A nanobody against resistin-like beta

The target was resistin-like beta from Leptobrachium leishanense: MVTSKKSICDYTMKVTGIIIIISLGSVLTSGYNNECCLSDLVSMDNLLKSLADKIAGKIKLACFDVHEKTDTATCPEGSTPSSCTCGMACGSWDIRSGTTCHCQCENMDWTTARCCKTAVKN

The starting binder was a nanobody (VHH): QVQLQESGGGLVQAGGSLRLSCAASGSTSSILSTGWYRQAPGKEREFVAAINRDGRLRYADSVKGRFTISRDNAKNTVYLQMNSLKPEDTAVYYCAVIREDDPFQLYWGQGTQVTVSS

Co-folded model of the target and the binder:
């Protein structure tokens, strides 16, 4: 008659076909004072979303520029280039190794990388 | 701030010449490069020529050998000498600068019209 309510939630999450095989197949219809099945999953999901929103509200993107008098400019550790700009009216560039702006035109006089990192708001 | 004033545009017959001037005022010591761009009606603005602080030059392929960019540092003025003009050179010509303290933004002048008649 009565199934273990703790075991029901665990089985429901792992195998939806338990109803076919096992006397545990009444998982979704059993009453349980500590019902952990669907309602607990929805509550946990809501809590996780609320925490994620609060964390996201504390994070900002902080950016600074690195300027070099050559055809490359490298972002320091902990930051990554979000964009590049080049001297000599060069509009052709690439980002190497996820860290370095490289201006592709001949005879480059400068390269500037806009380097960005995540930072915590106060 | 940098302010740019273009001059020297006008109407000229094909094969003729014009000299454009871009006079810069304000915080000119931060200028990394000065360039000329042009925009014909219904077309996107395109690069023409540039000169950087070190005197290096770059030209668009379509103007090489016909146009010459130069600079007078005493006057904070950059020139574009345009020779052997063609009707396809007809456009509004803009001066623009790139500044060391904001190299991701071009600072534009108001433009000067160049019209080349056939």
């Amino acid at each position: 008659m009565v199934t273990s309510k703790k075991s029901i939630c665990d089985y429901t999450m792992k195998v939806t076909g338990i109803i076919i095989i096992i006397s545990l197949g009444s998982v979704l219809t059993s009453g349980y004072n500590n019902e952990c099945c669907l309602s607990d999953l929805v509550s946990m999901d809501n809590l996780l979303k609320s925490l994620a929103d609060k964390i996201a509200g504390k994070i900002k993107l902080a950016c600074f520029d690195v300027h070099e008098k050559t055809d490359t400019a490298t972002c320091p550790e902990g930051s990554t280039p979000s964009s590049c700009t080049c001297g000599m009216a060069c509009g052709s560039w690439d980002i190497r190794s996820g860290t370095t702006c490289h201006c592709q035109c001949e005879n480059m006089d400068w390269t500037t990388a806009r380097c960005c990192k995540t930072a915590v708001k106060n | 701030q940098v302010q740019l004033q273009e001059s020297g545009g006008g109407l000229v017959q094909a094969g003729g010449s014009l000299r454009l001037s871009c006079a810069a005022s304000g915080s000119t010591s931060s200028i990394l490069s000065t360039g000329w761009y042009r925009q014909a009606p219904g077309k996107e603005r395109e690069f023409v020529a540039a000169i950087n602080r070190d005197g290096r030059l770059r030209y668009a392929d379509s103007v090489k050998g016909r146009f010459t960019i130069s600079r007078d540092n005493a006057k904070n003025t950059v020139y574009l000498q345009m020779n052997s003009l063609k009707p396809e050179d007809t456009a509004v010509y803009y001066c623009a600068v790139i500044r060391e303290d904001d190299p991701f933004q071009l600072y534009w002048g108001q433009g000067t019209q160049v019209t080349v008649s056939s």

The target site combined strand residues (Asp65, His67, Ser83 to Cys86, Thr112 to Arg114) with loop residues (Lys69, Gly87 to Cys90, Cys105 to Asn107, Asp109, Trp110). Numbering runs sequentially along each chain, following no antibody scheme. All structures and binding effects here came from prediction, not from experiment.

Each step edited the incumbent, the best design so far. The first incumbent was the starting nanobody, which could not be placed reliably on the target.

Step 1. With p.Ile98Arg in CDR3, computed binding went up sharply. The nanobody now adopted a definite pose, with Arg98 hydrogen-bonding to target Thr85 and lying against target Trp110. Arginine's long stem and polar tip plausibly suited this pairing of an aromatic ring and a hydroxyl. The variant became the incumbent.

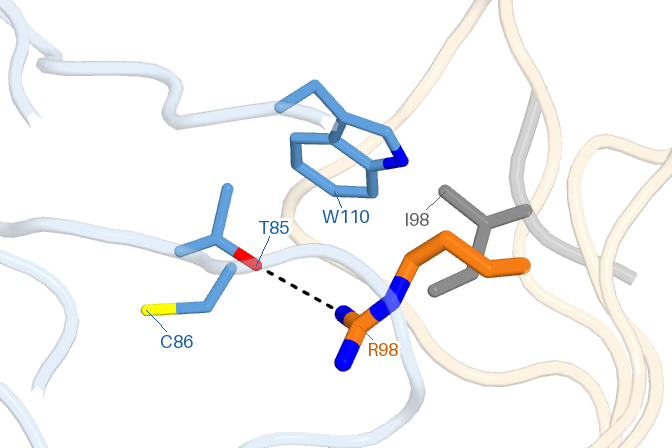
The edit p.Ile98Arg, with the old side chain gray, the new one orange, and target Thr85, Cys86 and Trp110 blue. Throughout, dashed lines are the polar contacts of just the one model drawn; some don't hold up in repeat predictions, and the text doesn't count them.

Step 2. Together, p.Asn52Ser, p.Arg56Phe and p.Phe104Lys were predicted to be very harmful, and were dropped. In CDR2, Asn52 had hydrogen-bonded to target Asp109, and Arg56 to target Asn107 and Met108, while Phe104 in CDR3 had covered the target strands. No reliable pose remained, and no single edit could be blamed.

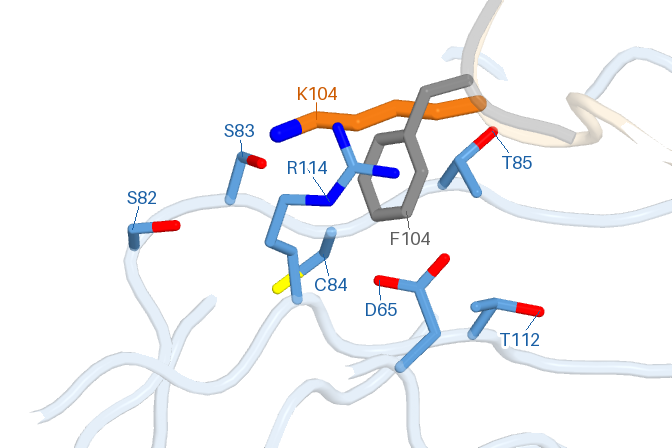
The edit p.Phe104Lys, overlaid on the earlier pose, near target Asp65, Thr85, Thr112 and Arg114.

Step 3. The variant carrying p.Arg58His and p.Phe104Gln was expected to be a much weaker binder, so the incumbent stood. Arg58 in CDR2 had hydrogen-bonded to the backbone of target Met88 and Ala89. Removing both that arginine and the Phe104 ring left the placement uncertain, with their separate contributions unresolved.

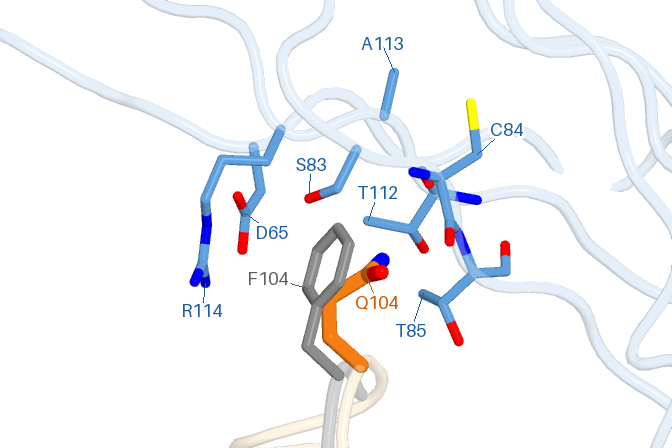
The edit p.Phe104Gln, overlaid on the earlier pose, beside target Ser83 to Thr85 and Thr112 to Arg114.

Step 4. After p.Arg56Lys and p.Arg98Gly, computed binding went down steeply, and neither was kept. The complex lost its defined arrangement. Lysine preserves charge but offers fewer hydrogen-bonding options, and glycine has no side chain to meet target Trp110; either change may have mattered.

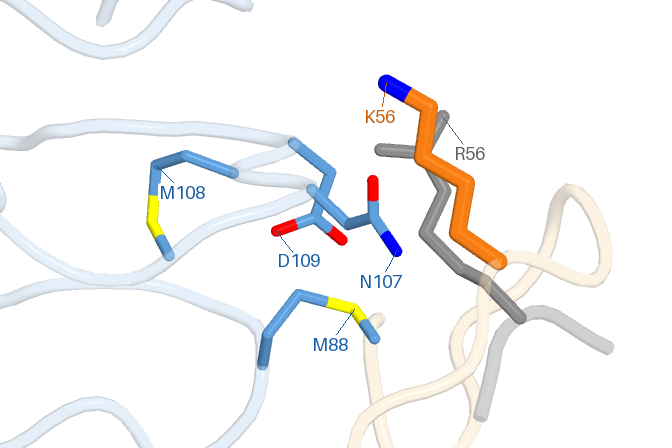
The edit p.Arg56Lys beside target Met88, Asn107, Met108 and Asp109.

Step 5. On its own, p.Arg98Tyr was predicted to be very harmful and was discarded. Whereas arginine had engaged target Thr85 and Trp110, tyrosine yielded no trustworthy pose. Its rigid ring may have fitted poorly, despite the aromatic partner nearby.

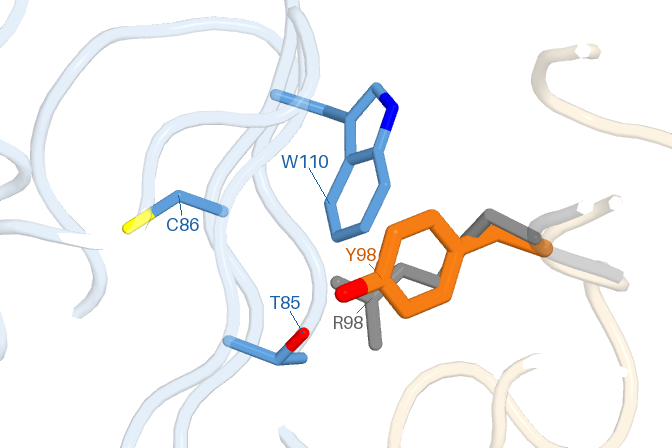
The edit p.Arg98Tyr near target Thr85, Cys86 and Trp110.

Step 6. With p.Arg56Tyr, computed binding went down, leaving the incumbent in place. Tyrosine still rested on target Met88 but gave up the hydrogen bonds to target Asn107 and Met108 and the contact with acidic Asp109. Those losses probably outweighed the gains elsewhere, which included binder Phe104 reaching target Asp65.

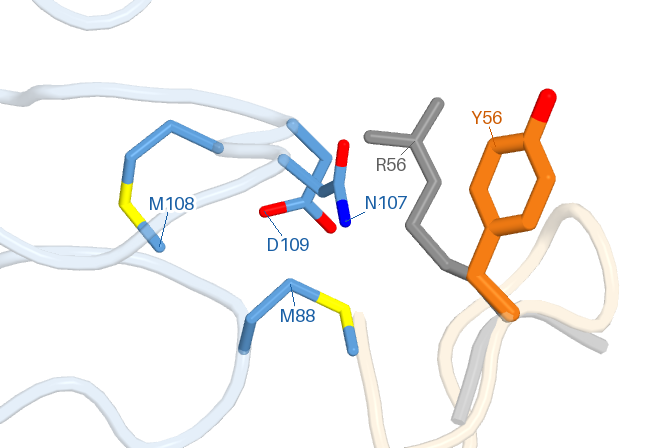
The edit p.Arg56Tyr with target Met88 and Asn107 to Asp109.

Step 7. Tried alone, p.Arg58His was predicted to be severely harmful and was rejected. No dependable pose emerged, suggesting that histidine was too short to replace arginine at the backbone of target Met88 and Ala89. This edit could therefore have accounted for step 3 by itself.

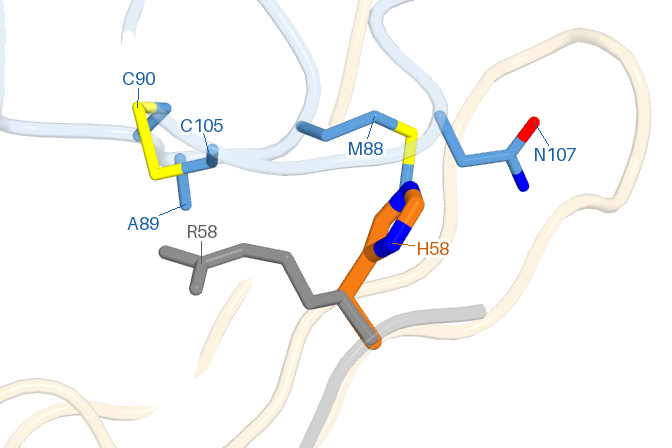
The edit p.Arg58His, overlaid on the earlier pose, near target Met88, Ala89, Cys90 and Cys105.

Step 8. Combining p.Arg56Asn, p.Pro103Val and p.Phe104Trp gave a design expected to be a stronger binder, and all three were carried forward. Trp104 kept the strand contacts and added packing and a hydrogen bond with target Asp65, possible because tryptophan has a ring NH. Val103 added packing against target Thr85, while Asn56 retained only target Met88. The CDR3 gains may have offset the lost Arg56 bonds, although no edit was isolated.

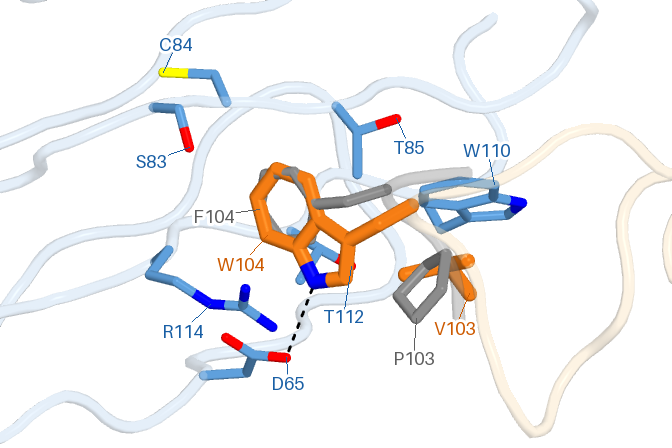
The edits p.Phe104Trp and p.Pro103Val among target Asp65, Thr85, Trp110, Thr112 and Arg114.

Step 9. With p.Ser33Asp and p.Leu57Thr, computed binding went up, giving a new incumbent. Ser33 in CDR1 had lacked a steady partner, whereas Asp33 hydrogen-bonded to target Trp110 and the Met88 backbone. These bonds may have outweighed repulsion from nearby target Asp109. Binder position 57 only grazed the target before and after, but its share could not be separated.

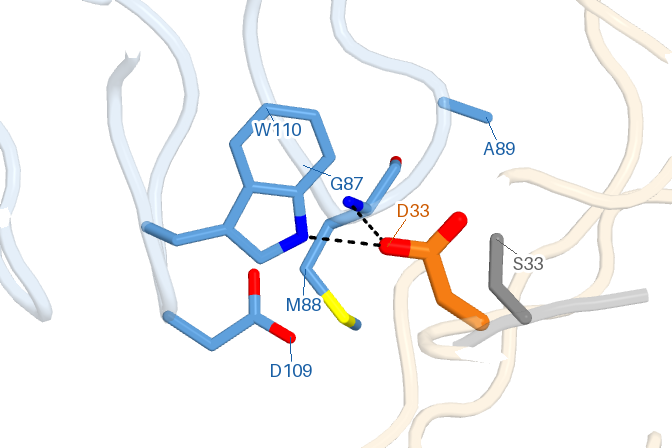
The edit p.Ser33Asp near target Gly87, Met88, Asp109 and Trp110.

Step 10. The CDR3 edit p.Leu106Thr was predicted to be helpful and was retained. Neither residue touched the target consistently, so the effect was presumably indirect. Binder Asp33 settled against target Gly87 and Met88, and Arg98 gained a hydrogen bond to the target Cys86 backbone. Other contacts lapsed, including the bond from binder Asn52 to target Asp109.

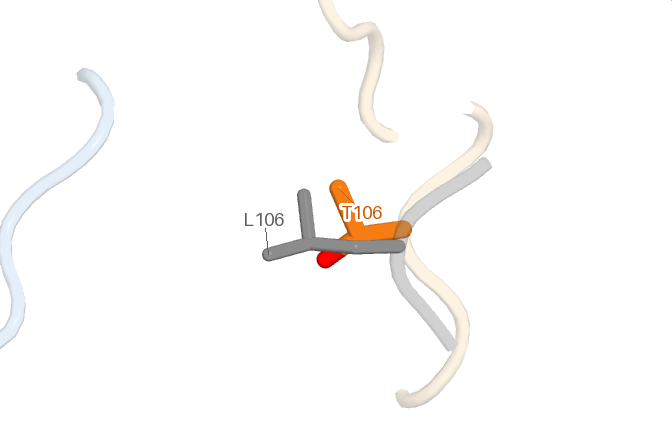
The edit p.Leu106Thr, with no target residue close enough to draw.

Step 11. The p.Arg58Lys variant was expected to be a weaker binder and was set aside. Lysine kept the backbone hydrogen bond to target Met88, but lost the one to Ala89 and the incumbent's packing against target Cys90 and Cys105. Positive charge alone apparently could not replace arginine's broad, flat guanidinium group.

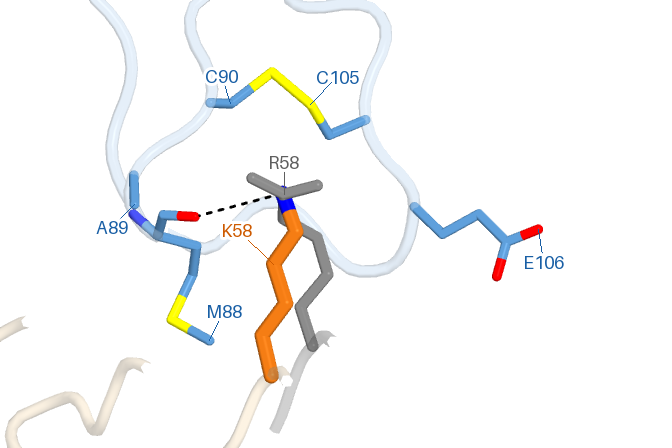
The edit p.Arg58Lys beside target Met88, Ala89, Cys90 and Cys105.

Step 12. The edit p.Thr57Asp was predicted to be harmless but no real advance, so threonine stayed. This CDR2 position hydrogen-bonded to target Asn107 through its own backbone in both designs, which probably explained the tolerance.

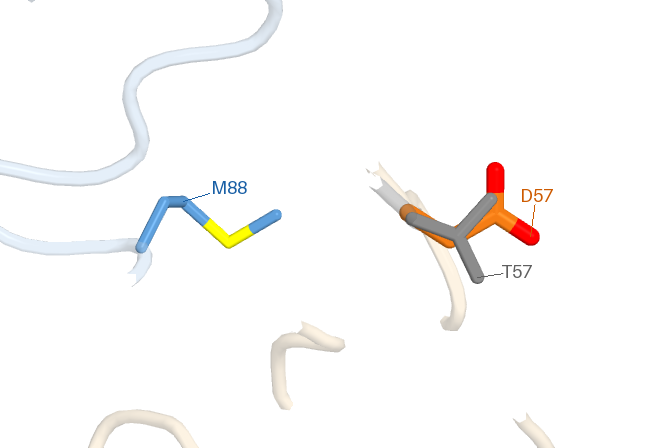
The edit p.Thr57Asp near target Met88.

Step 13. With p.Ala50Val, p.Asn52Leu and p.Asn56Tyr, computed binding went down heavily, and the incumbent remained. The three original CDR2 residues had surrounded target Met88, with Asn56 only brushing it. Their bulkier replacements produced no credible pose, perhaps through crowding, though the individual effects were unknown.

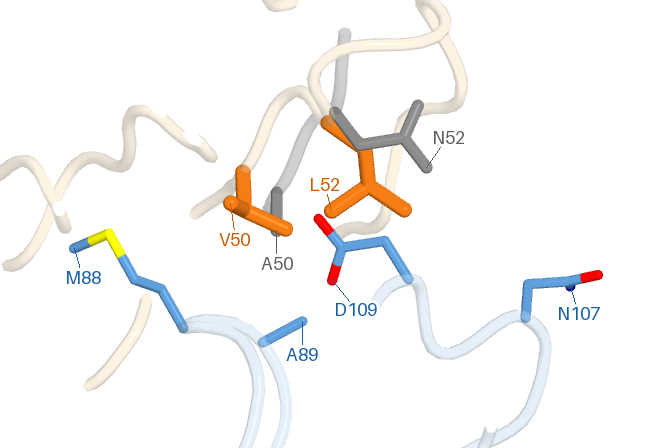
The edits p.Asn52Leu and p.Ala50Val with target Met88, Ala89, Asn107 and Asp109.

Step 14. The edit p.Arg58Met was predicted to be very harmful and was not adopted. Methionine lay against target Met88, Cys90 and Cys105 but could not donate hydrogen bonds to the target backbone. Binder Asp33 also lost its bond to target Trp110, and binder Thr57 its bond to target Asn107. Nonpolar contact alone seemed insufficient here.

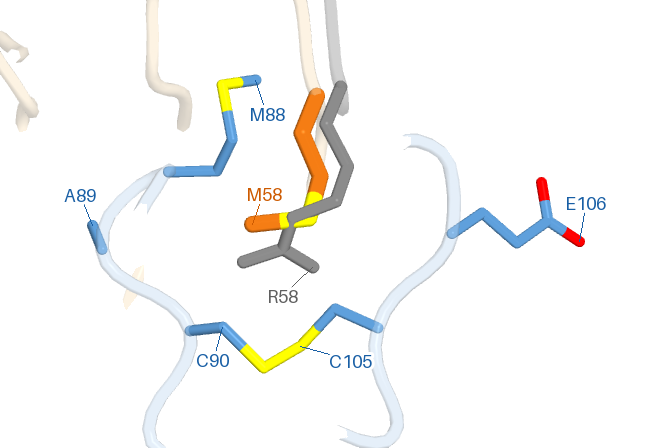
The edit p.Arg58Met beside target Met88, Ala89, Cys90 and Cys105.

Step 15. A design bearing p.Ala50Asn and p.Val103His was expected to be a far weaker binder and was dropped. Asn50 added contact with target Ala89, while His103 exchanged target Thr112 for His67. Binder Asp33 lost its hold on target Gly87 and Met88, suggesting that one or both larger side chains disturbed the fit.

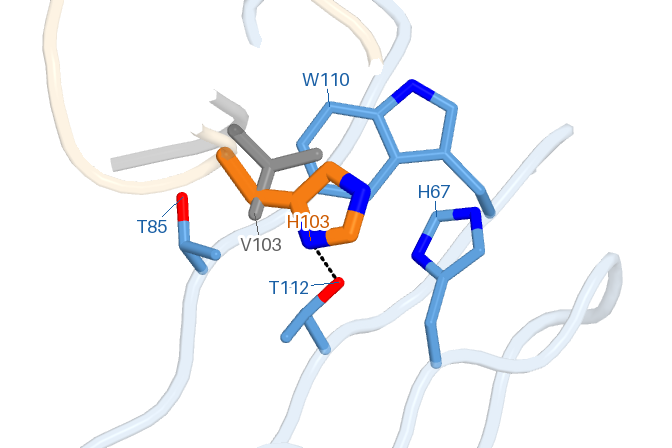
The edit p.Val103His among target His67, Thr85, Trp110 and Thr112.

Step 16. After p.Arg98Thr, computed binding was essentially unchanged, and the incumbent kept arginine. Threonine still met target Trp110 but made no hydrogen bonds to Thr85 or Cys86. Regained bonds, from binder Asn52 to target Asp109 and from the binder Val103 backbone to target Thr85, may have compensated. Arginine, decisive in step 1, thus appeared replaceable in this later interface.

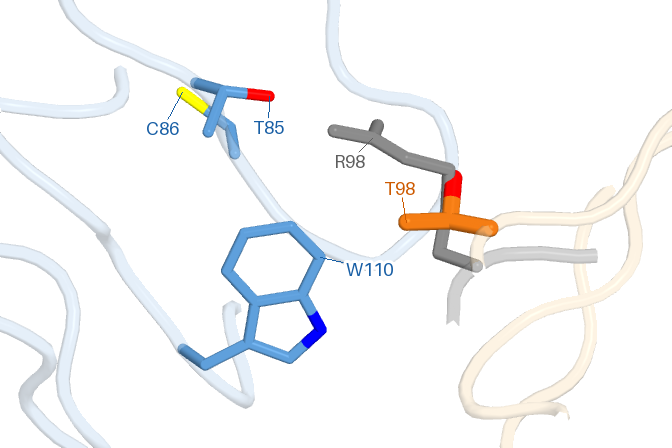
The edit p.Arg98Thr near target Thr85, Cys86 and Trp110.

The best design overall came from step 10 and carried p.Ser33Asp, p.Arg56Asn, p.Leu57Thr, p.Ile98Arg, p.Pro103Val, p.Phe104Trp and p.Leu106Thr. It had a confidently modelled interface and was expected to be a much stronger binder than the starting nanobody.

Its sequence was: QVQLQESGGGLVQAGGSLRLSCAASGSTSSILDTGWYRQAPGKEREFVAAINRDGNTRYADSVKGRFTISRDNAKNTVYLQMNSLKPEDTAVYYCAVRREDDVWQTYWGQGTQVTVSS

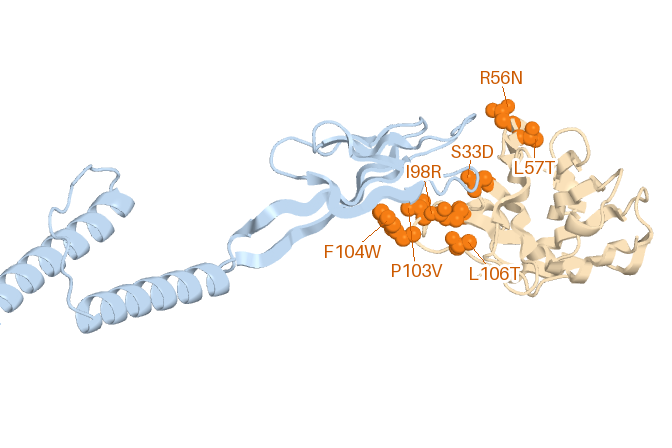
The whole final complex, with the target pale blue, the binder pale orange, and side chains differing from the start as orange spheres.

Against this target, the predictions favored hydrogen bonds to the exposed backbone around Met88, combined with aromatic cover of the strands. The clearest preference was arginine at binder position 58, able to bond to both target Met88 and Ala89. Binder position 98 favored a side chain resting on target Trp110 and bearing a polar group: arginine or, in the later interface, threonine. An acceptor at binder position 33 (aspartate), a compact nonpolar residue at 103 (valine) and a hydrogen-bonding aromatic at 104 (tryptophan) were also favored, although each arrived with other edits. Away from direct contact, binder Thr106 was preferred to leucine.

The predictions argued against histidine, methionine or lysine at binder position 58, and against tyrosine at 56 or 98. Less certainly, because those edits came in groups, they discouraged removing the ring at 104, placing histidine at 103, or enlarging binder Ala50 and Asn52, which lay against target Met88.